Antibody mutations at the surface of a bacterial transcriptional regulator

The target is a bacterial transcriptional regulator, or possibly one domain of it. Its site is largely helical, with a loop and some strand residues alongside. The binder is an antibody Fv, and numbering runs sequentially along each chain. All structures and effects on binding are computed, and none is measured.

Target sequence: MANEICPVRDVIARISDKWSILSIYALGAYGKLRFSELIHKIDGISHRMLTVTLRNLEGDGYIKRTVYAEVPPRVDYELTELGRSLMQELSGIIGWAEKNGKEILAFRNKK

Starting antibody: VH: EVKLVESGGGLVKPGGSLKLSCTASGIKLSWYIMSWVRQIPEKRLEWVASIRLTGSTNYPDSVKGRFTISRDNVRNILYLQMSSLRSEDTALYYCARLGNDSYWGQGTLVTVSS VL: DIVMTQAAFSNPVTLGTSASISCRSTKSIDDSDGFNDLYWYLQKPGQSPQLLIYQLSNLASGVPDRFSSSGSGTDFTLRISRVEAEDVGVYYCAQIDEFSATFGGGTKLEIK

The two are predicted to dock like this:
């Protein structure tokens, strides 16, 4: 059937990069943010990479982009309900990484 | 219509313990960083605990080791377990979501006195 | 550790005139592109604190545009362009991130 691609693999693949995870986490932790504020919260992300990341997250329904008719215009990003439910699941993985990070780094730095 | 309601405050002797509760409606506590902030009457606000999305917790040195924040995601209740209480812990304690959106309860008074 | 310092009282102001409230931090707050983790709260008499400004310069929902905030490094200012009676209260600056928060001592706005 035309829609019988593995949705689990596709969904996971589109959110498994560090920039997607960090963007979802920043919006979860801080709430609604402008593009420039997201650049600031996500250490090392480029303008181009954040643009691509936000387009993909918006395209999958995890974030919404809101344009306010102000002077100057304001554009905010925030998690949708779907995005917040995803963030809740990701928080388990992130928490696991925080708890086990010292041990993982110790193995990596064995030399 | 977010509503945060603190309870469990009261009078306690130095060295004692007290557990505060914050019942939330209109907001899922597990979706946000939640905090306890205290205020000595007519004085500054002081952050005393946060629980992050991951469940990890943070405390200032003034209360670290004595205070424990936790939450019950099913009942949507935030807790602050306080132990080894001192007179300087006397304050109005707020349950709050801090940051770019902000919600505060009305506070529950904790008095630590002999 | 960051300490946020405010004067306990503003200079008294006449209704309809401008007021400024200063805040200093002991460490530079990140101000890349003019954005940082600086917040302003108002506590009106008998009420819980309410958010006025987030991330240095963004107005919180429902806050009138006569409020503004500026600054960088260690020095920050909240400005109120046409003070109204409803603006009475204590103004707190704060540095807030995902790990912690630090509030200033608060500045009471006084009206003549």
């Amino acid at each position: 059937m035309a829609n019988e691609i593995c949705p689990v693999r596709d969904v996971i693949a589109r959110i498994s990069d560090k920039w997607s995870i960090l963007s979802i986490y920043a919006l979860g932790a801080y709430g609604k943010l402008r593009f420039s504020e997201l650049i600031h919260k996500i250490d090392g992300i480029s303008h181009r990479m954040l643009t691509v990341t936000l387009r993909n997250l918006e395209g999958d329904g995890y974030i919404k982009r809101t344009v306010y008719a102000e002077v100057p215009p304001r554009v905010d990003y925030e998690l949708t309900e779907l995005g917040r439910s995803l963030m809740q699941e990701l928080s388990g993985i992130i928490g696991w990484a925080e708890k086990n990070g010292k041990e993982i780094l110790a193995f990596r730095n064995k030399k | 219509e977010v509503k945060l309601v603190e309870s469990g405050g009261g009078l306690v002797k130095p060295g004692g313990s007290l557990k505060l509760s914050c019942t939330a409606s209109g907001i899922k506590l597990s979706w946000y960083i939640m905090s306890w902030v205290r205020q000595i009457p007519e004085k500054r606000l002081e952050w005393v605990a946060s629980i992050r999305l991951t469940g990890s917790t943070n405390y200032p040195d003034s209360v670290k080791g004595r205070f424990t924040i936790s939450r019950d995601n099913v009942r949507n209740i935030l807790y602050l377990q306080m132990s080894s209480l001192r007179s300087e812990d006397t304050a109005l304690y707020y349950c709050a979501r801090l940051g770019n959106d902000s919600y505060w309860g009305q506070g529950t008074l904790v008095t630590v006195s002999s | 550790d960051i300490v946020m310092t405010q004067a306990a009282f503003s200079n008294p102001v006449t209704l309809g005139t401008s007021a400024s409230i200063s805040c200093r931090s002991t460490k530079s707050i990140d101000d890349s592109d003019g954005f940082n983790d600086l917040y302003w709260y108002l506590q009106k008499p008998g009420q819980s604190p309410q958010l006025l400004i987030y991330q240095l310069s963004n107005l919180a929902s429902g806050v009138p545009d006569r409020f503004s905030s500026s600054g960088s490094g260690t020095d920050f200012t909240l400005r109120i362009s046409r003070v109204e009676a409803e603006d009475v209260g204590v103004y707190y600056c704060a540095q807030i991130d995902e790990f912690s928060a630090t509030f200033g001592g608060g500045t009471k706005l006084e009206i003549k």

1. The mutant with heavy-chain p.Arg52Lys and light-chain p.Asp30Thr comes out far behind the starting design in the prediction. Arg52 forms a salt bridge with target Glu98, which Lys52 does not keep, and heavy-chain Ser56 loses its hydrogen bond to the same glutamate. Light-chain position 30 has no steady contact either way, so the shorter lysine, lacking arginine's guanidinium group, is the likelier cause.

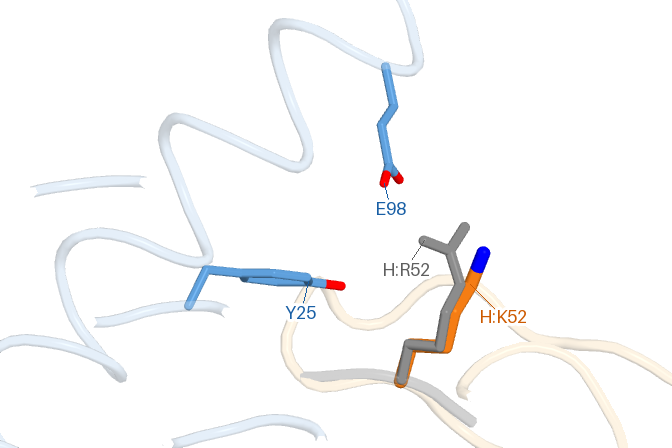
Heavy-chain p.Arg52Lys near target Tyr25 and Glu98, with the old side chain gray, the new one orange and target residues blue. These views use one predicted model apiece and draw its polar contacts as dashes; the text counts only contacts that most of the models share.

2. Light-chain p.Phe35Met with p.Asn58Phe is expected to hurt. Met35 lies against target Glu37 and His40, where Phe35 touched Ser36 and Glu37. Phe58 replaces hydrogen bonds to target Arg34 and Glu37 with packing against Arg34 and Arg74, plausibly a poor exchange on so charged a surface.

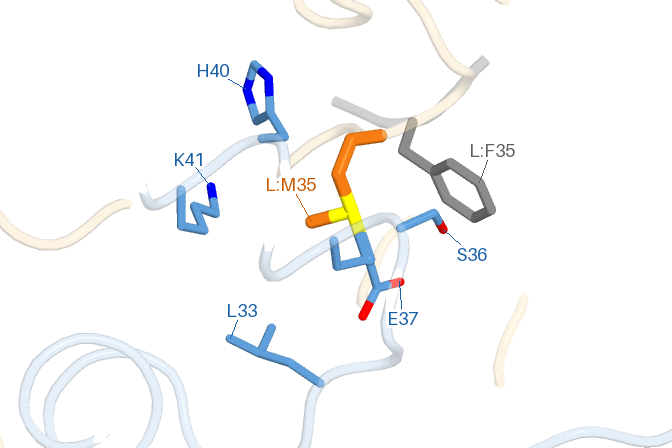
Light-chain p.Phe35Met with target Leu33, Ser36, Glu37, His40 and Lys41.

3. Combining heavy-chain p.Ser56Pro and light-chain p.Asp37Asn gives a mutant that is inferior by the score. Proline has no hydroxyl to bond with target Glu98, and neutral Asn37 gives up the salt bridge to target Lys41. Either loss could be responsible.

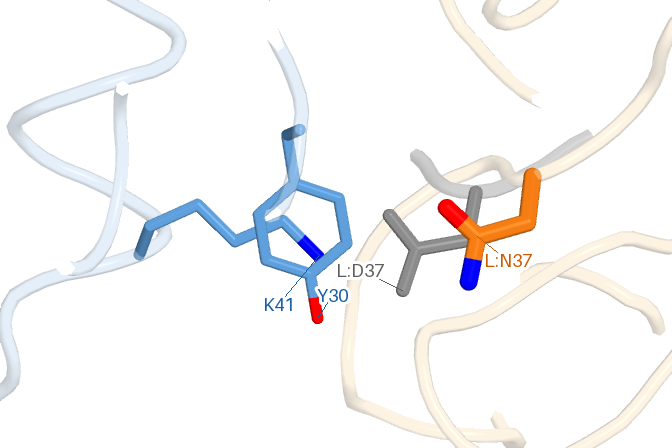
Light-chain p.Asp37Asn with target Tyr30 and Lys41.

4. Heavy-chain p.Tyr32Phe and p.Ser56Arg together come out behind in the prediction. Phe32 rests on target Arg84 as the tyrosine did. Arg56, despite its complementary charge, only grazes target Glu98, suggesting that the short serine is better placed to bond there.

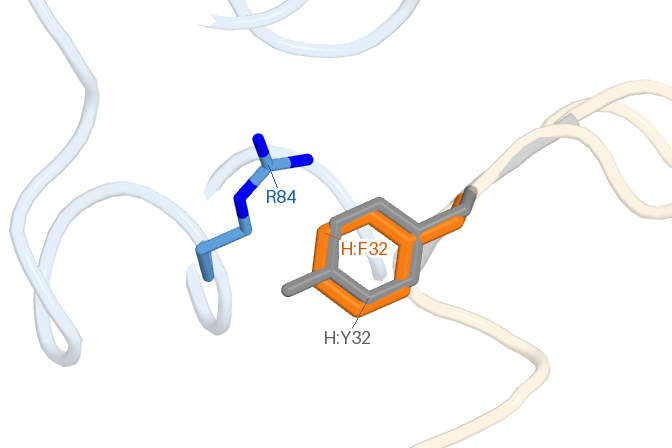
Heavy-chain p.Tyr32Phe beside target Arg84.

5. Light-chain p.Asp37Trp with p.Gln55Asp is expected to hurt greatly. Trp37 leans on target Lys41 without the former salt bridge, while Asp55 puts a negative charge beside target Glu37, where glutamine packed. Heavy-chain Asn100 also loses its hold on target Tyr30. Lost attraction and added repulsion may both contribute.

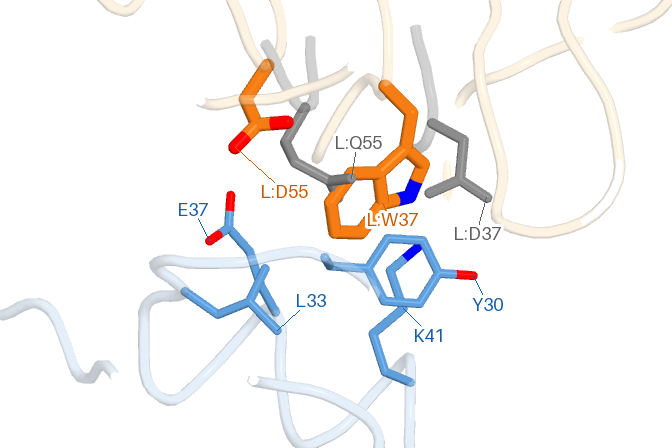
Light-chain p.Gln55Asp and p.Asp37Trp with target Tyr30, Leu33, Glu37 and Lys41.

6. The mutant carrying heavy-chain p.Arg97Trp and light-chain p.Asp97Tyr is far inferior by the score. Previously, Arg97 sat near the like charge of target Arg84, and Asp97 just brushed target Tyr30. The mutant cannot be placed on the target with confidence, so crowding by the two aromatic side chains is only a guess.

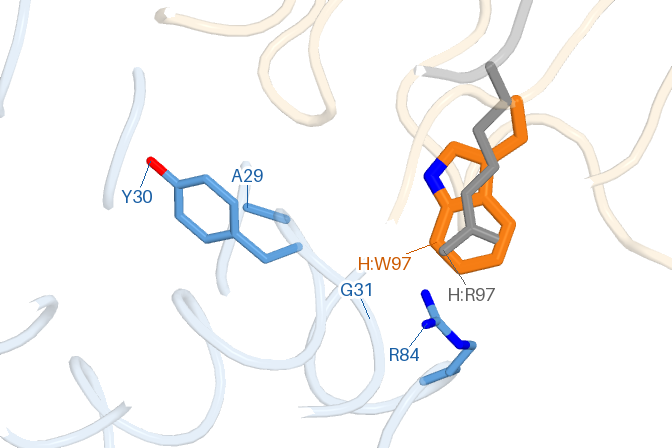
Heavy-chain p.Arg97Trp with target Ala29, Tyr30, Gly31 and Arg84.

7. Heavy-chain p.Leu53Met with light-chain p.Asp30Lys is expected to help. Met53 retains leucine's packing against target Tyr25, Gly28 and Met87 and its backbone hydrogen bond to Ser91, and also reaches Ala29. A flexible, unbranched side chain may fit this nonpolar patch better. Lys30, like the aspartate, makes no steady contact, though its charge could matter. Both mutations are carried forward.

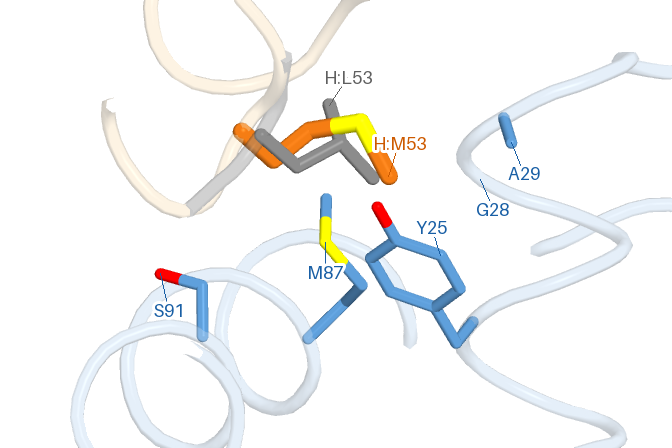
Heavy-chain p.Leu53Met among target Tyr25, Gly28, Ala29, Met87 and Ser91.

8. Adding heavy-chain p.Trp31Gln and light-chain p.Asp97Asn yields a mutant superior by the score to the best design so far. Gln31 keeps tryptophan's packing on target Arg84 and Gln88 and its hydrogen bond to Gln88, and trades contact with Ser85 for a backbone bond to Arg84. Asn97 remains at the fringe of target Tyr30. In the heavy chain, Ser30 now bonds to target Gln88 and Arg97 to the backbone of target Gly28 and Ala29, although Met53 loses its bond to target Ser91. This richer polar network may explain the gain, and both mutations stay.

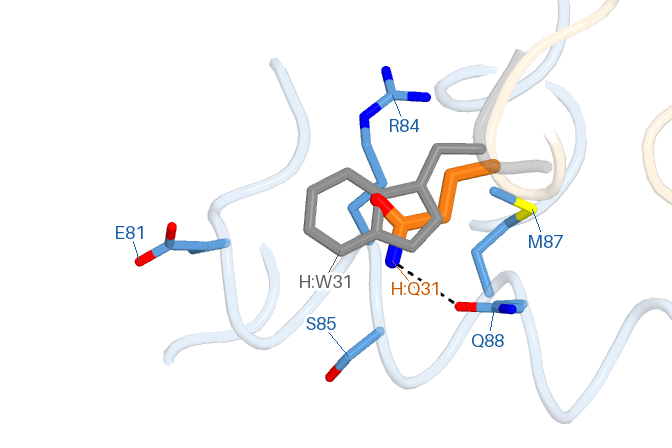
Heavy-chain p.Trp31Gln with target Glu81, Arg84, Ser85, Met87 and Gln88.

9. Light-chain p.Asp37Tyr alone comes out far behind in the prediction. Tyrosine packs against target Lys41 and hydrogen-bonds to it, but cannot form a salt bridge. Light-chain Gln55 also loses its contacts with target Leu33, Glu37 and Lys41, so in this design the ring seems to disturb a neighbor as well.

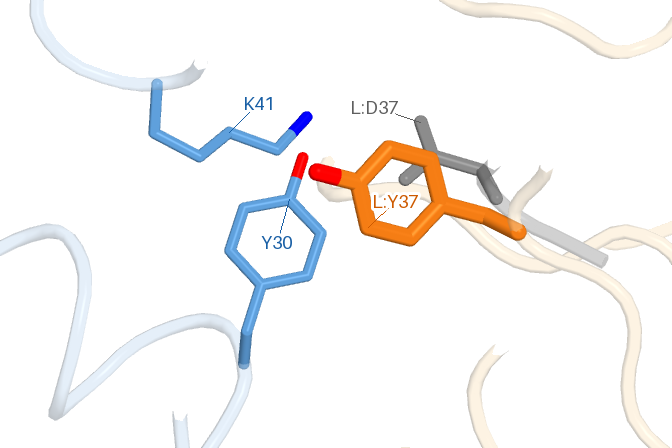
Light-chain p.Asp37Tyr with target Tyr30 and Lys41.

10. Heavy-chain p.Ser30Leu with p.Arg52His is expected to hurt. Leu30 touches target Gln88 without serine's hydrogen bond. His52 abandons the salt bridge to target Glu98 and instead bonds and packs with target Tyr25, which light-chain Glu98 ceases to contact. The histidine's new contacts thus appear to come at the expense of existing ones.

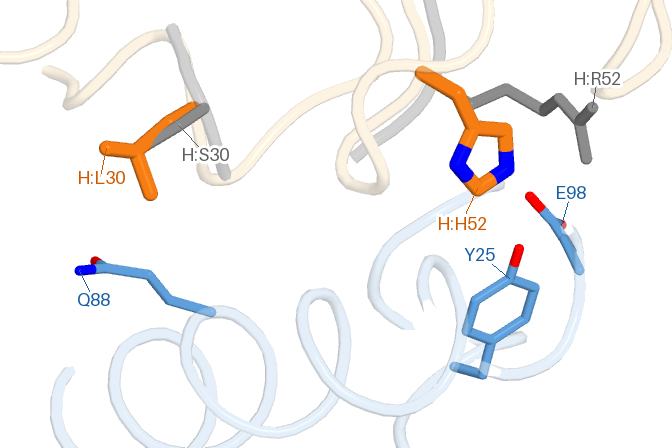
Heavy-chain p.Arg52His and p.Ser30Leu with target Tyr25, Gln88 and Glu98.

11. With heavy-chain p.Gly99Leu, the mutant comes out ahead in the prediction. Glycine scarcely reaches target Tyr30, whereas leucine packs against it, probably supplying nonpolar contact that was missing. Heavy-chain Arg97 also shifts a hydrogen bond from the backbone of target Gly28 to that of Tyr30. Leu99 joins the best design so far.

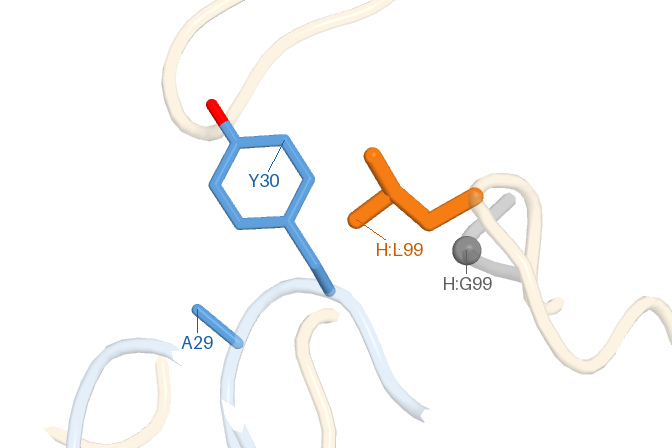
Heavy-chain p.Gly99Leu beside target Ala29 and Tyr30.

12. Light-chain p.Asp33Asn with p.Asp37Tyr comes out about level in the prediction and is not kept. Asn33 meets target His40 and bonds to Asp43, where aspartate had no steady contact. Tyr37 again replaces the salt bridge to target Lys41 with a hydrogen bond, but now packs on target Tyr30, and light-chain Gln55 keeps its contacts. The tyrosine's cost apparently depends on context, whether Asn33, heavy-chain Leu99 or both.

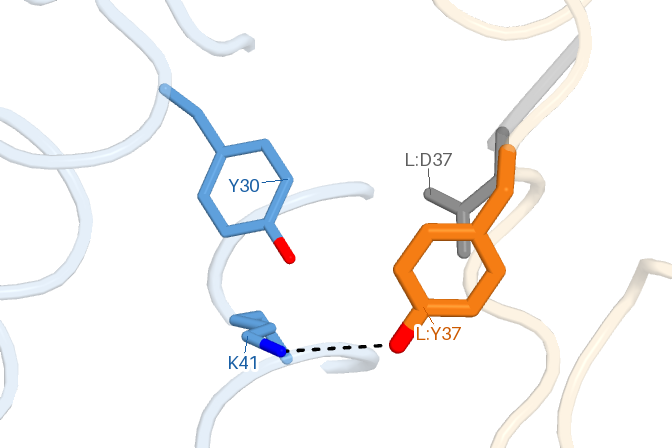
Light-chain p.Asp37Tyr alongside target Tyr30 and Lys41.

13. By itself, light-chain p.Asp33Asn is expected to make little difference and is set aside. The asparagine gains hydrogen bonds and packing with target His40, which light-chain Phe35 now also touches. These added contacts do not explain the unchanged result.

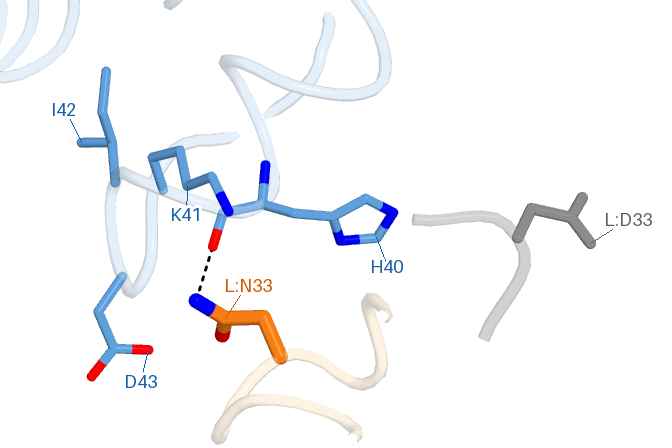
Light-chain p.Asp33Asn near target His40, Lys41, Ile42 and Asp43, with the old binder laid onto the new pose.

14. The light-chain pair p.Gly34Arg and p.Asn58Ser is roughly equal by the score and is not adopted. Neither residue at position 34 holds a steady contact. Ser58 loses the hydrogen bond to target Arg34 but preserves the one to Glu37, suggesting that a small polar residue can suffice.

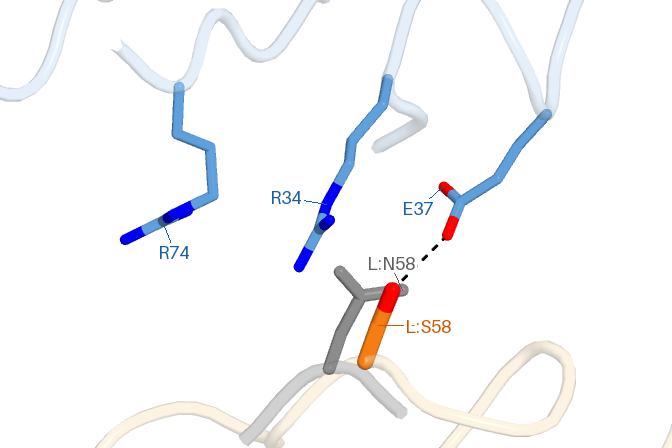
Light-chain p.Asn58Ser with target Arg34, Glu37 and Arg74.

15. Light-chain p.Lys30Thr is expected neither to help nor to hurt, so lysine stays. Neither side chain steadily engages the target. This tolerance points indirectly to the heavy-chain mutations as the main influences in mutants 1 and 7.

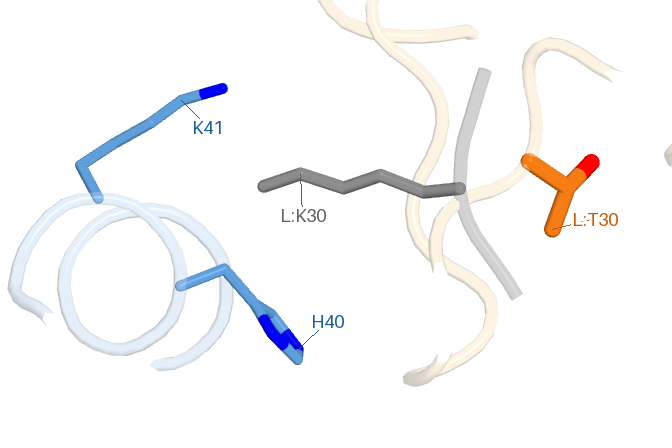
Light-chain p.Lys30Thr with target His40 and Lys41.

16. Heavy-chain p.Arg97Lys with light-chain p.Gly34Pro leaves the prediction about where it was, and neither is retained. Lys97 loses arginine's hydrogen bonds to the backbone of target Ala29 and Tyr30, while Pro34, like glycine, has no steady contact. Those bonds may therefore be dispensable.

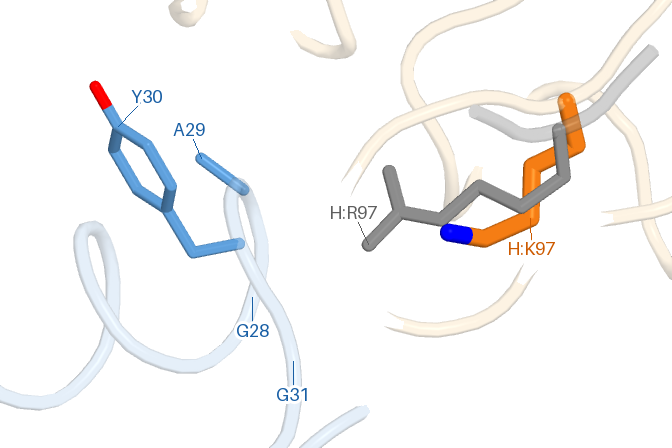
Heavy-chain p.Arg97Lys with target Gly28, Ala29, Tyr30 and Gly31.

17. On its own, light-chain p.Asn58Phe is inferior by the score. The ring packs against target Arg34, Glu37 and Arg74 but forfeits asparagine's hydrogen bonds to the first two. Together with mutants 2 and 14, this suggests that a bond to target Glu37 is worth more than extra bulk.

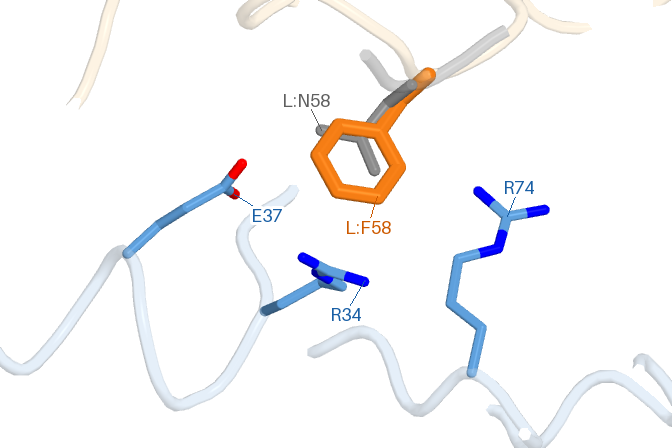
Light-chain p.Asn58Phe with target Arg34, Glu37 and Arg74.

The best design overall is mutant 11, which comes out far ahead of the start in the prediction and has a confidently modelled interface. It carries heavy-chain p.Trp31Gln, p.Leu53Met and p.Gly99Leu, and light-chain p.Asp30Lys and p.Asp97Asn.

Final antibody: VH: EVKLVESGGGLVKPGGSLKLSCTASGIKLSQYIMSWVRQIPEKRLEWVASIRMTGSTNYPDSVKGRFTISRDNVRNILYLQMSSLRSEDTALYYCARLLNDSYWGQGTLVTVSS VL: DIVMTQAAFSNPVTLGTSASISCRSTKSIKDSDGFNDLYWYLQKPGQSPQLLIYQLSNLASGVPDRFSSSGSGTDFTLRISRVEAEDVGVYYCAQINEFSATFGGGTKLEIK

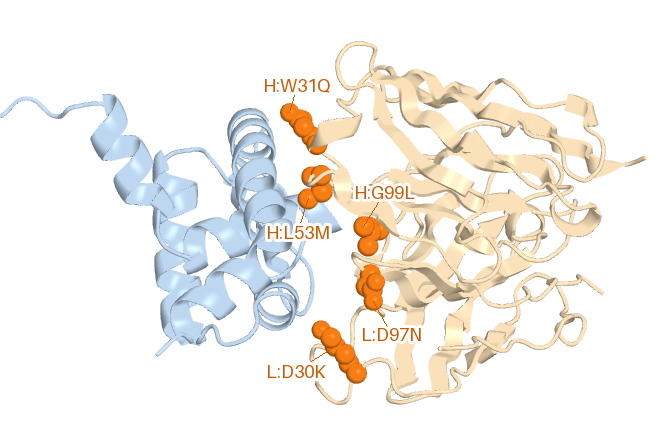
The whole final complex, with the target pale blue, the binder pale orange and the side chains that differ from the start as orange spheres.

Against this target, the predictions favor nonpolar packing at two places: heavy-chain Leu99 on target Tyr30, the only gain traced to a single mutation, and probably heavy-chain Met53 on the patch of target Tyr25, Gly28, Ala29 and Met87. Elsewhere they favor polar partners. Heavy-chain Ser30 and Gln31 bond to target Gln88, and heavy-chain Ser56 to target Glu98. Heavy-chain Arg52 also appears worth keeping, although its salt bridge to that glutamate is not evident in the final model. Light-chain Asp37 suits target Lys41, and light-chain position 58 calls for a small hydrogen-bonding side chain facing target Glu37.

The predictions disfavor an aromatic ring at light-chain position 58 and show no gain from one at position 37. Less certainly, they argue against an acid at light-chain position 55 and paired aromatics at position 97 of both chains. Light-chain positions 30, 33 and 34 appear tolerant, and added contacts with target His40 bring no predicted benefit.